# Tuning a nanobody against an alphaproteobacterial membrane protein

The starting design is a 113-residue nanobody, set against a membrane protein from Alphaproteobacteria, or possibly one domain of it. All structures and binding outcomes here are computed, not measured.

Target sequence: MVAHGNQRNKWRREAFIEAYGPGRFTIGDRVINGALLVLPDRWIPLDVAKFDHLDEDILTAIKPLMDGLDILLIGTGASMALIPGYVREWALAAHMSMDPMDSGAAARTFNVLLSEERRVAALLFPV

Starting nanobody: QVQLQESGGGLVQAGGSLRLSCAASGNTSRLIMMGWYRQAPGKEREFVAAITIVGDTNYADSVKGRFTISRDNAKNTVYLQMNSLKPEDTAVYYCASSGGSYWGQGTQVTVSS

Backbone model:
């Protein structure tokens, strides 16, 4: 199912990450528990909550959602974590620039890039 | 293509200071995070500091309080202010971006006792 243009524009305005805290993020007026993938026009909750539990199955599942995007921010939790080699290889194969950082930095960076209409996604793990 | 050019290395006595610069040129639109790594002779390359396009910073524990990373987005340039230098800071310092996708040629920092 493809998102409508009007719905995409509305969600882009309301996709800003308004707050974050232990175990959760606030996007628009909604609180979302656990990890999530934030796209320019929507968000997708993930079944795992910790960066350590990221695996190739999750990356395979989200790969089709990366079509048309250039930049992936990875918010690894309370502090920046090193990216495993398989994640780096996945990003190269998807033709995406990938940058790991703590999740607060990722949220702030995502909002700025979104306001500049950049083709960015954020894979966020809560603090 | 992105080119990274470091400058500012040199020889300094322990306790002294140096300021490194890294200028990025080419297709810089994807340079969201830039940082510094270093490699001493016979050792693995190690993380030193990084800064995002919005100014968030991260530092290795060994340099916290002594080194300060900063960034001028208009010039696509990142700086590393290194104070209170120690002989163990002696290394080739590399500018890097995009999770290690682009690297400079390195600049030598030598701290003499």
């Amino acid at each position: 199912m493809v998102a409508h243009g009007n719905q995409r524009n509305k969600w882009r305005r309301e996709a800003f990450i308004e707050a974050y805290g232990p175990g959760r993020f606030t996007i628009g007026d909604r609180v979302i528990n656990g990890a999530l993938l934030v796209l320019p026009d929507r968000w997708i909750p993930l079944d795992v909550a910790k960066f350590d539990h990221l695996d190739e199955d999750i990356l395979t599942a989200i790969k089709p959602l990366m079509d048309g995007l250039d930049i992936l921010l990875i918010g690894t939790g309370a502090s920046m974590a090193l990216i495993p080699g398989y994640v780096r290889e996945w990003a190269l194969a998807a033709h995406m620039s990938m940058d790991p950082m703590d999740s607060g930095a990722a949220a702030r960076t995502f909002n700025v890039l979104l306001s500049e209409e950049r083709r960015v996604a954020a894979l966020l793990f809560p603090v | 293509q992105v080119q990274l050019q470091e400058s500012g290395g040199g020889l300094v006595q322990a306790g002294g200071s140096l300021r490194l610069s890294c200028a990025a040129s080419g297709n810089t639109s994807r340079l969201i995070m830039m940082g510094w790594y270093r490699q001493a002779p016979g050792k693995e390359r190690e993380f030193v500091a990084a800064i995002t396009i919005v100014g968030d910073t991260n530092y290795a524990d060994s340099v916290k309080g002594r080194f300060t990373i900063s960034r001028d987005n208009a010039k696509n340039t990142v700086y590393l202010q290194m104070n209170s230098l120690k002989p163990e800071d002696t290394a080739v310092y590399y500018c890097a971006s995009s999770g290690g996708s682009y690297w400079g040629q390195g600049t030598q920092v030598t701290v003499s006792s």

Residues are numbered sequentially along each chain, without an antibody numbering scheme.

In the binder's CDR1, S29 hydrogen-bonds through the backbone to target R118, while R30 forms a salt bridge with target D70 and rests on target S97. Binder I32 meets target I71 and L113. Binder M33 lies across target M80 and the strand residues D99, P100 and M101, and framework F47 also touches M80.

In CDR2, T52 sits against target M101. Binder V54 and D56 face a target helix, the valine against T109 and V112, the aspartate against A105 and salt-bridged to R108. In CDR3, binder S98 hydrogen-bonds to target S97.

Each trial modifies the working design, the best so far, and is compared with it.

## 1. D56L

How does D56L affect the binder's recognition of the target? Predicted recognition suffers greatly. The aspartate pairs with target R108 and lies against A105, whereas the leucine variant finds no reliable docking position. Leucine could plausibly suit an alanine neighbour, but it offers nothing to arginine's positive charge. D56 stays.

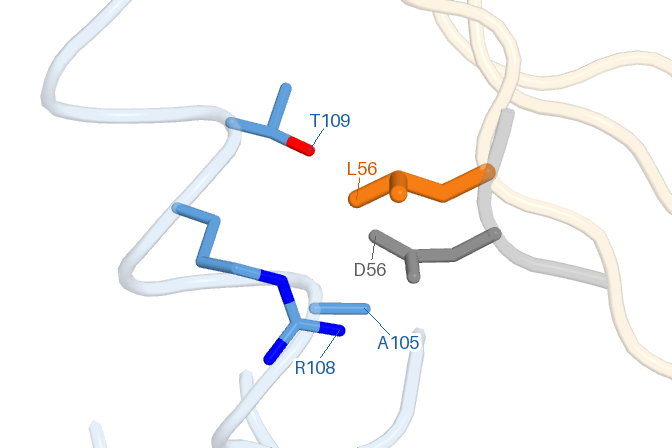
D56L beside target A105, R108 and T109, with the old side chain gray, the new one orange and target residues blue. Each close-up shows one of several predicted models, with close polar atoms joined by dashes; only those that persist from model to model count as bonds in the text.

## 2. V54F

Does V54F improve binding to the target? No, it makes predicted binding much worse. Valine fits against T109 and V112 on the target helix, but with phenylalanine the model cannot place the binder convincingly. Both are hydrophobic, so the ring's bulk is the likely difficulty. V54 is kept.

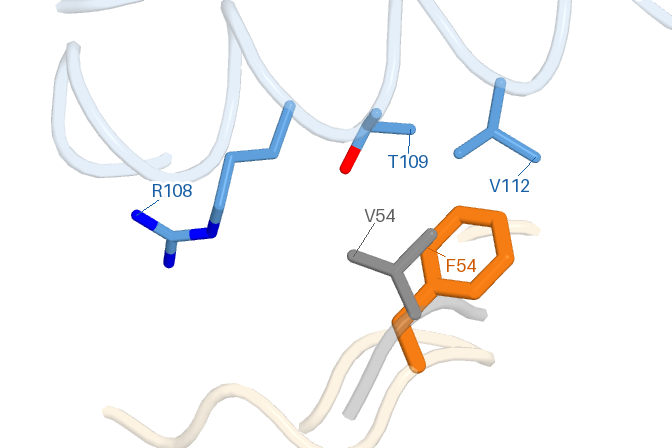
V54F with target R108, T109 and V112.

## 3. D56S

Is the D56S variant a weaker or stronger partner for the target? Weaker, the prediction says. Serine hydrogen-bonds to target R108, but gives up the salt bridge and the contact with A105. It does less harm than leucine, suggesting that a polar group partly satisfies the arginine while a negative charge serves it better. The aspartate remains.

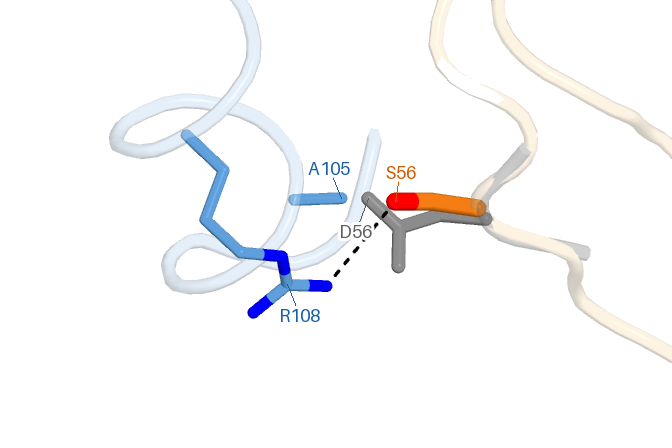
D56S near target A105 and R108.

## 4. I32P

If you tried I32P, what would you anticipate for binding? The model gives an improvement. Proline keeps isoleucine's contacts with target I71 and L113 and adds L73. Its ring restricts the backbone, which may help CDR1 settle on this hydrophobic patch.

Other contacts shift too. Binder R30 leaves its packing against target D70 and S97, forms a salt bridge with E116, and takes over from binder S29 in making a backbone hydrogen bond to target R118. Binder V54 gains contact with target R108. The benefit may therefore extend beyond the proline itself. I32P enters the working design.

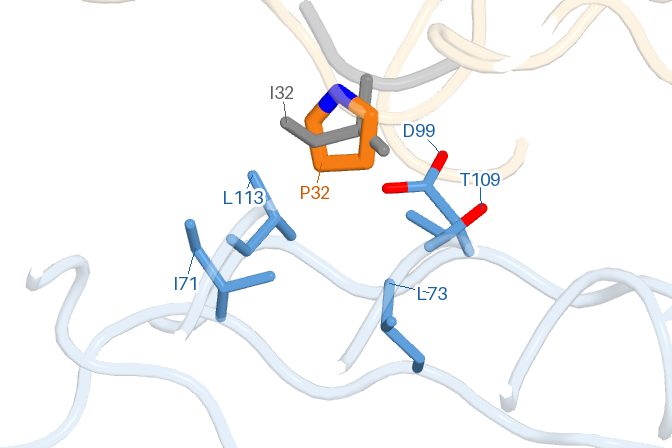
I32P among target I71, L73, D99, T109 and L113.

## 5. T52R and S97T

Does the variant with T52R and S97T outperform the working design? No, it is predicted to fall far short. Beforehand, binder T52 rests on target M101 and binder S97 only grazes target D99. Afterwards, no dependable complex emerges. A long, charged arginine could be hard to fit beside the methionine, but the two substitutions cannot be judged separately. Neither is kept.

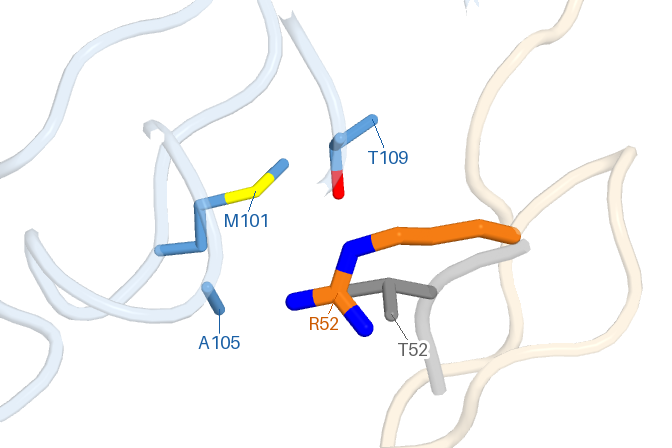
T52R with target M101, A105 and T109.

## 6. S29F

Could S29F cost the binder some of its grip? No, the modelled grip stays about as before. Serine now only brushes target R118, while phenylalanine lies against it. Aromatic rings often pair well with arginine, but this contact with a target loop brings no clear benefit. The working design keeps S29 for now.

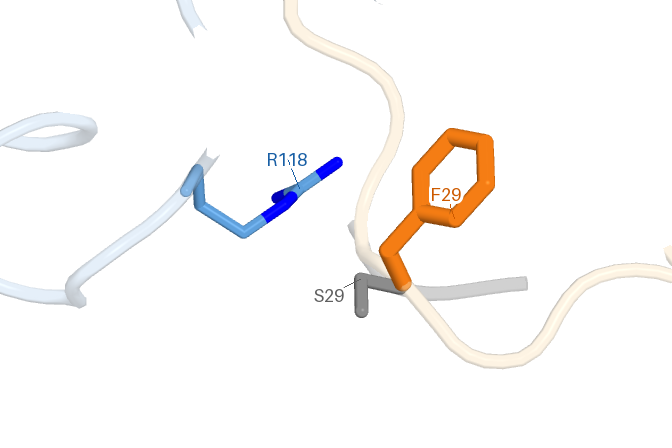
S29F next to target R118.

## 7. M33N and D56F

What do M33N and D56F together do to recognition? In the prediction it suffers badly, and the binder has no trustworthy placement. Asparagine replaces a methionine that covers target D99, P100 and M101, while phenylalanine removes the charge that pairs with target R108. The earlier results at position 56 make D56F a suspect, but the effect of M33N alone is unknown. Both are dropped.

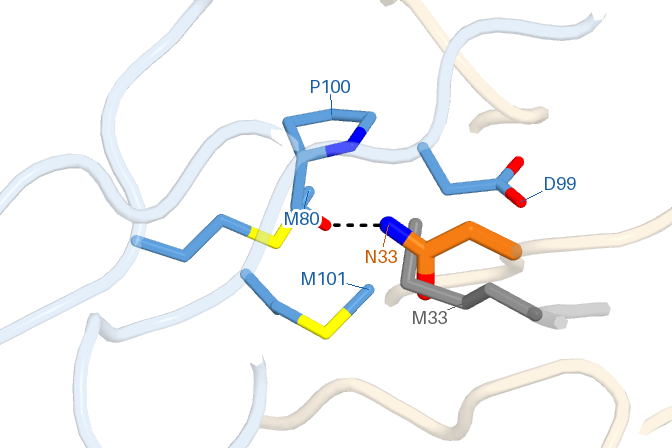
M33N with target M80, D99, P100 and M101.

## 8. S29F and S98G

Does combining S29F with S98G improve binding? Yes, according to the model. F29 again lies against target R118. Glycine at binder position 98 gives up serine's packing and hydrogen bond with target S97, but keeps the backbone hydrogen bond to target D99. Binder P32 also gains contact with that aspartate.

Since S29F alone is roughly neutral, the gain probably comes from S98G, by itself or in concert with F29. Having no side chain may let CDR3 lie more comfortably along the target strand. Both substitutions are carried forward.

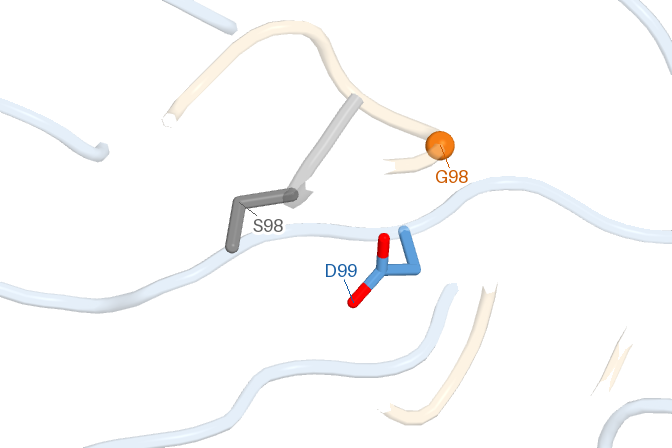
S98G beside target D99, with the old binder laid onto the new pose.

## 9. G100R

Is the G100R variant a weaker or stronger partner? Much weaker, by prediction. Binder G100 makes only glancing contact with target R88, and arginine brings a second positive charge close to it. Repulsion is the likely cause, perhaps compounded by the loss of glycine's flexibility. G100 stays.

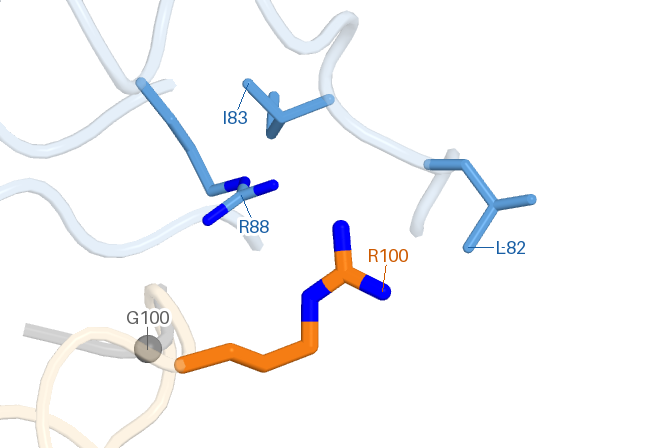
G100R near target L82, I83 and R88.

## 10. N58I

What would you expect from N58I in CDR2? The computed result is a steep decline. Isoleucine touches target M80, as asparagine does. Elsewhere, binder G99 gains a backbone hydrogen bond to target R88, and binder V54 loses contact with target R108. These shifts do not readily explain so large a drop, though the site may favor a polar side chain. The substitution is set aside.

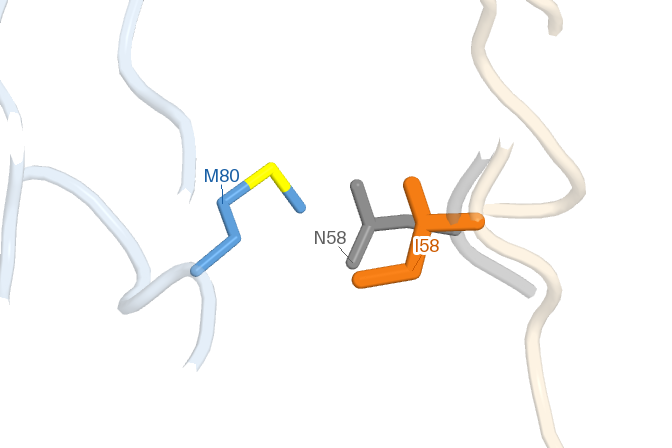
N58I against target M80.

## 11. R30V

Does the R30V variant bind better than the working design? No, it is predicted to do far worse. Valine loses the salt bridge with target E116, and the backbone hydrogen bond to target R118 gives way to a faint touch. In CDR3, binder G99 also loses a backbone hydrogen bond to target D99. A short, uncharged side chain seems unable to hold this part of the interface, so R30 remains.

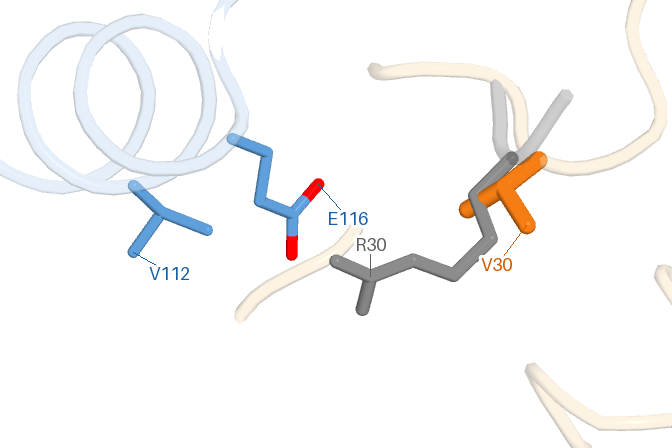
R30V with target V112 and E116.

## 12. G98P

Could G98P loosen the binder's grip? Yes, the predicted grip loosens. The backbone hydrogen bond to target D99 disappears, and proline only skims target D99 and P100. Binder G99 loses its backbone-to-backbone bond with target M98, and binder P32 loses contact with target D99. Proline lacks an amide hydrogen and constrains the chain, either of which could upset pairing with a strand. G98 is retained.

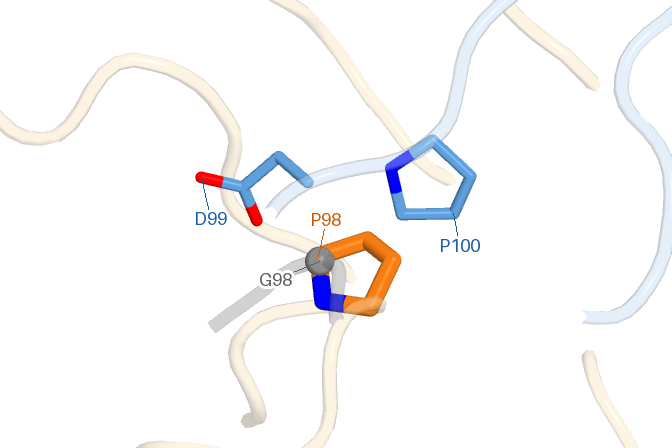
G98P beside target D99 and P100.

## 13. R30L

How does R30L change recognition of the target? Modelled recognition suffers severely. Unlike valine, leucine preserves the backbone hydrogen bond to target R118, yet it too loses the salt bridge with target E116. That shared loss points to the charge pair as arginine's main contribution. R30 stays in place.

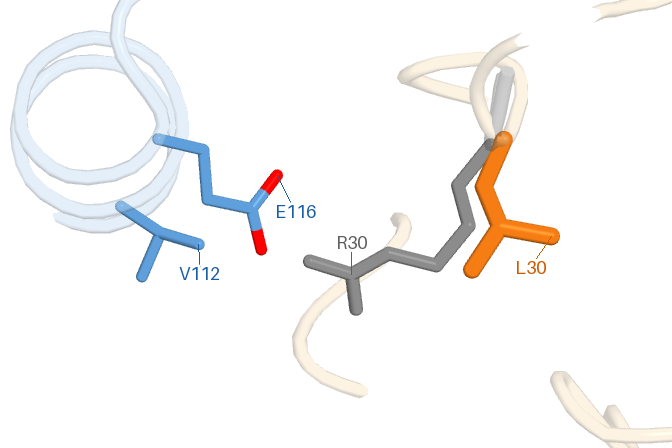
R30L with target V112 and E116.

## 14. S101D

Does S101D in CDR3 improve binding? No, it makes predicted binding worse. Serine sits just within reach of target M96, S97 and M98. Aspartate makes a hydrogen bond to target S97, while binder V54 loses contact with target R108. The contacts leave the cause unclear, but one new hydrogen bond may not repay the cost of drawing a charged group out of water. The serine is kept.

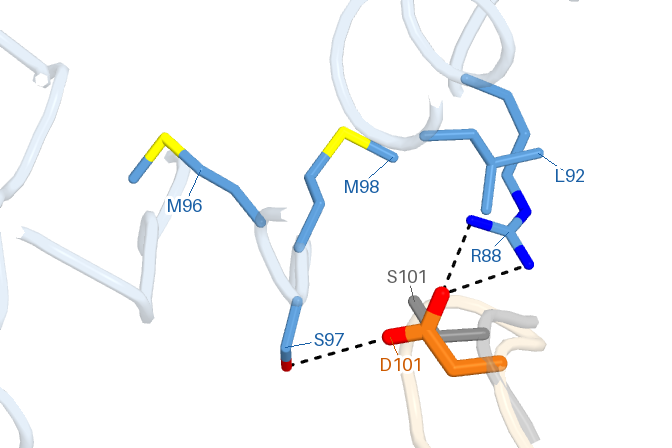
S101D near target R88, L92, M96, S97 and M98.

## 15. T52S

Is the T52S variant a weaker or stronger partner? Weaker, it appears from the model. Both residues touch target M101, so no lost partner accounts for the difference. Threonine's extra methyl group may fill the space more snugly or help shape CDR2. T52 remains.

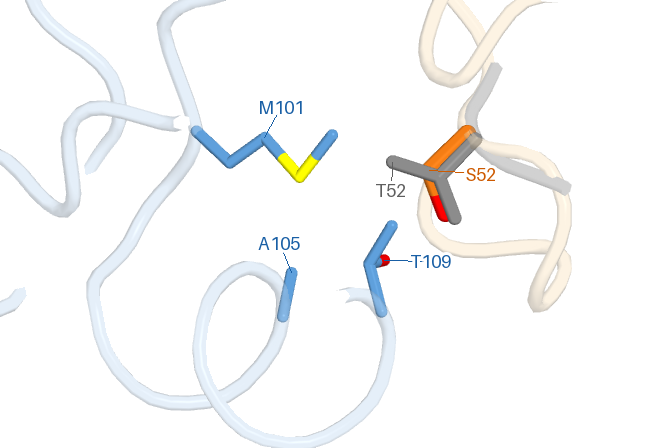
T52S with target M101, A105 and T109.

## 16. N58H

If you made N58H, what outcome would you anticipate? The prediction is an improvement. Histidine keeps asparagine's contact with target M80, reaches M101, and hydrogen-bonds to both the backbone and the side chain of target D102. Its flat, polar ring can lie against methionines while making bonds that isoleucine cannot, which likely outweighs the loss of contact between binder P32 and target D99. N58H joins the working design.

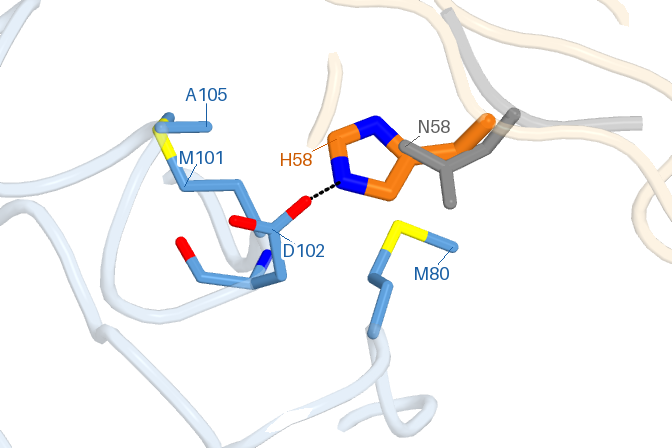
N58H among target M80, M101, D102 and A105.

## 17. F29L

Does the F29L variant outperform the working design? No, its predicted performance is on par. Leucine rests on target R118 just as phenylalanine does. Together with the neutral S29F result, this suggests a tolerant position that has no particular need for an aromatic ring. F29 is kept.

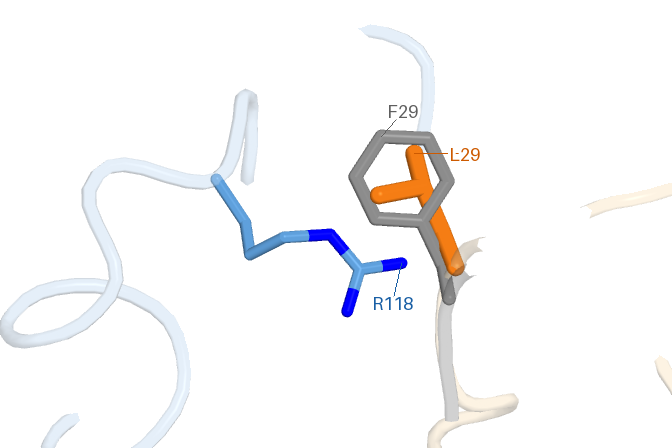
F29L next to target R118.

## 18. G98M

Could G98M cost the binder some of its grip? Yes, the computed grip loosens sharply. Methionine loses the backbone hydrogen bond to target D99 and makes only slight contact with target L82, M98, D99 and P100. As with proline, the added side chain probably keeps CDR3 from lying close to the strand. G98 stays.

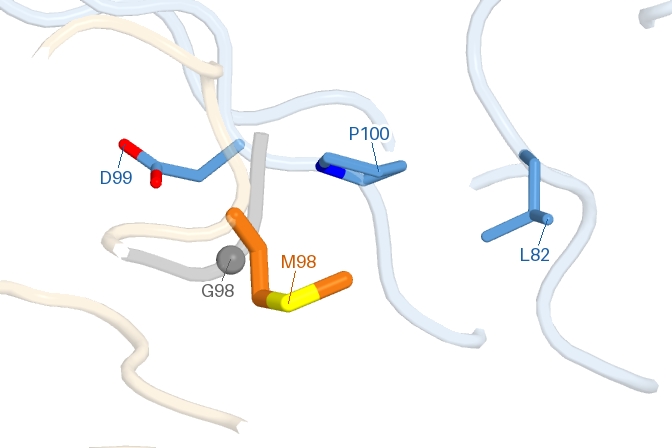
G98M near target L82, D99 and P100.

## What the target wants

The best design carries S29F, I32P, N58H and S98G. It is predicted to bind far better than the starting nanobody, and its interface is modelled with confidence.

Final nanobody: QVQLQESGGGLVQAGGSLRLSCAASGNTFRLPMMGWYRQAPGKEREFVAAITIVGDTHYADSVKGRFTISRDNAKNTVYLQMNSLKPEDTAVYYCASGGGSYWGQGTQVTVSS

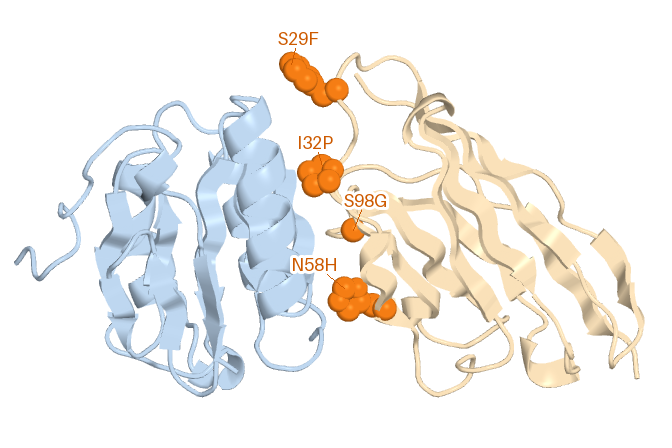
The whole final complex, with the target pale blue, the binder pale orange and side chains that differ from the start as orange spheres.

The predictions favor two charge pairs along the target's helical face: binder R30 with target E116, and binder D56 with target R108. They also favor compact packing, with binder P32 on target I71 and L113, binder T52 on target M101, and binder V54 on target V112. Binder M33, F47 and I53 add hydrophobic contacts, though none is tested on its own.

At binder position 58, the models prefer histidine, which both covers target M80 and M101 and bonds to D102. In CDR3 they prefer glycine at 98, where the backbone of binder G98 and G99 bonds to the target strand at M98 and D99. Binder position 29 appears forgiving.

The predictions argue against hydrophobic replacements for either charged anchor, a bulky ring at 54, serine at 52, isoleucine at 58, proline or methionine at 98, aspartate at 101, and a positive charge facing target R88.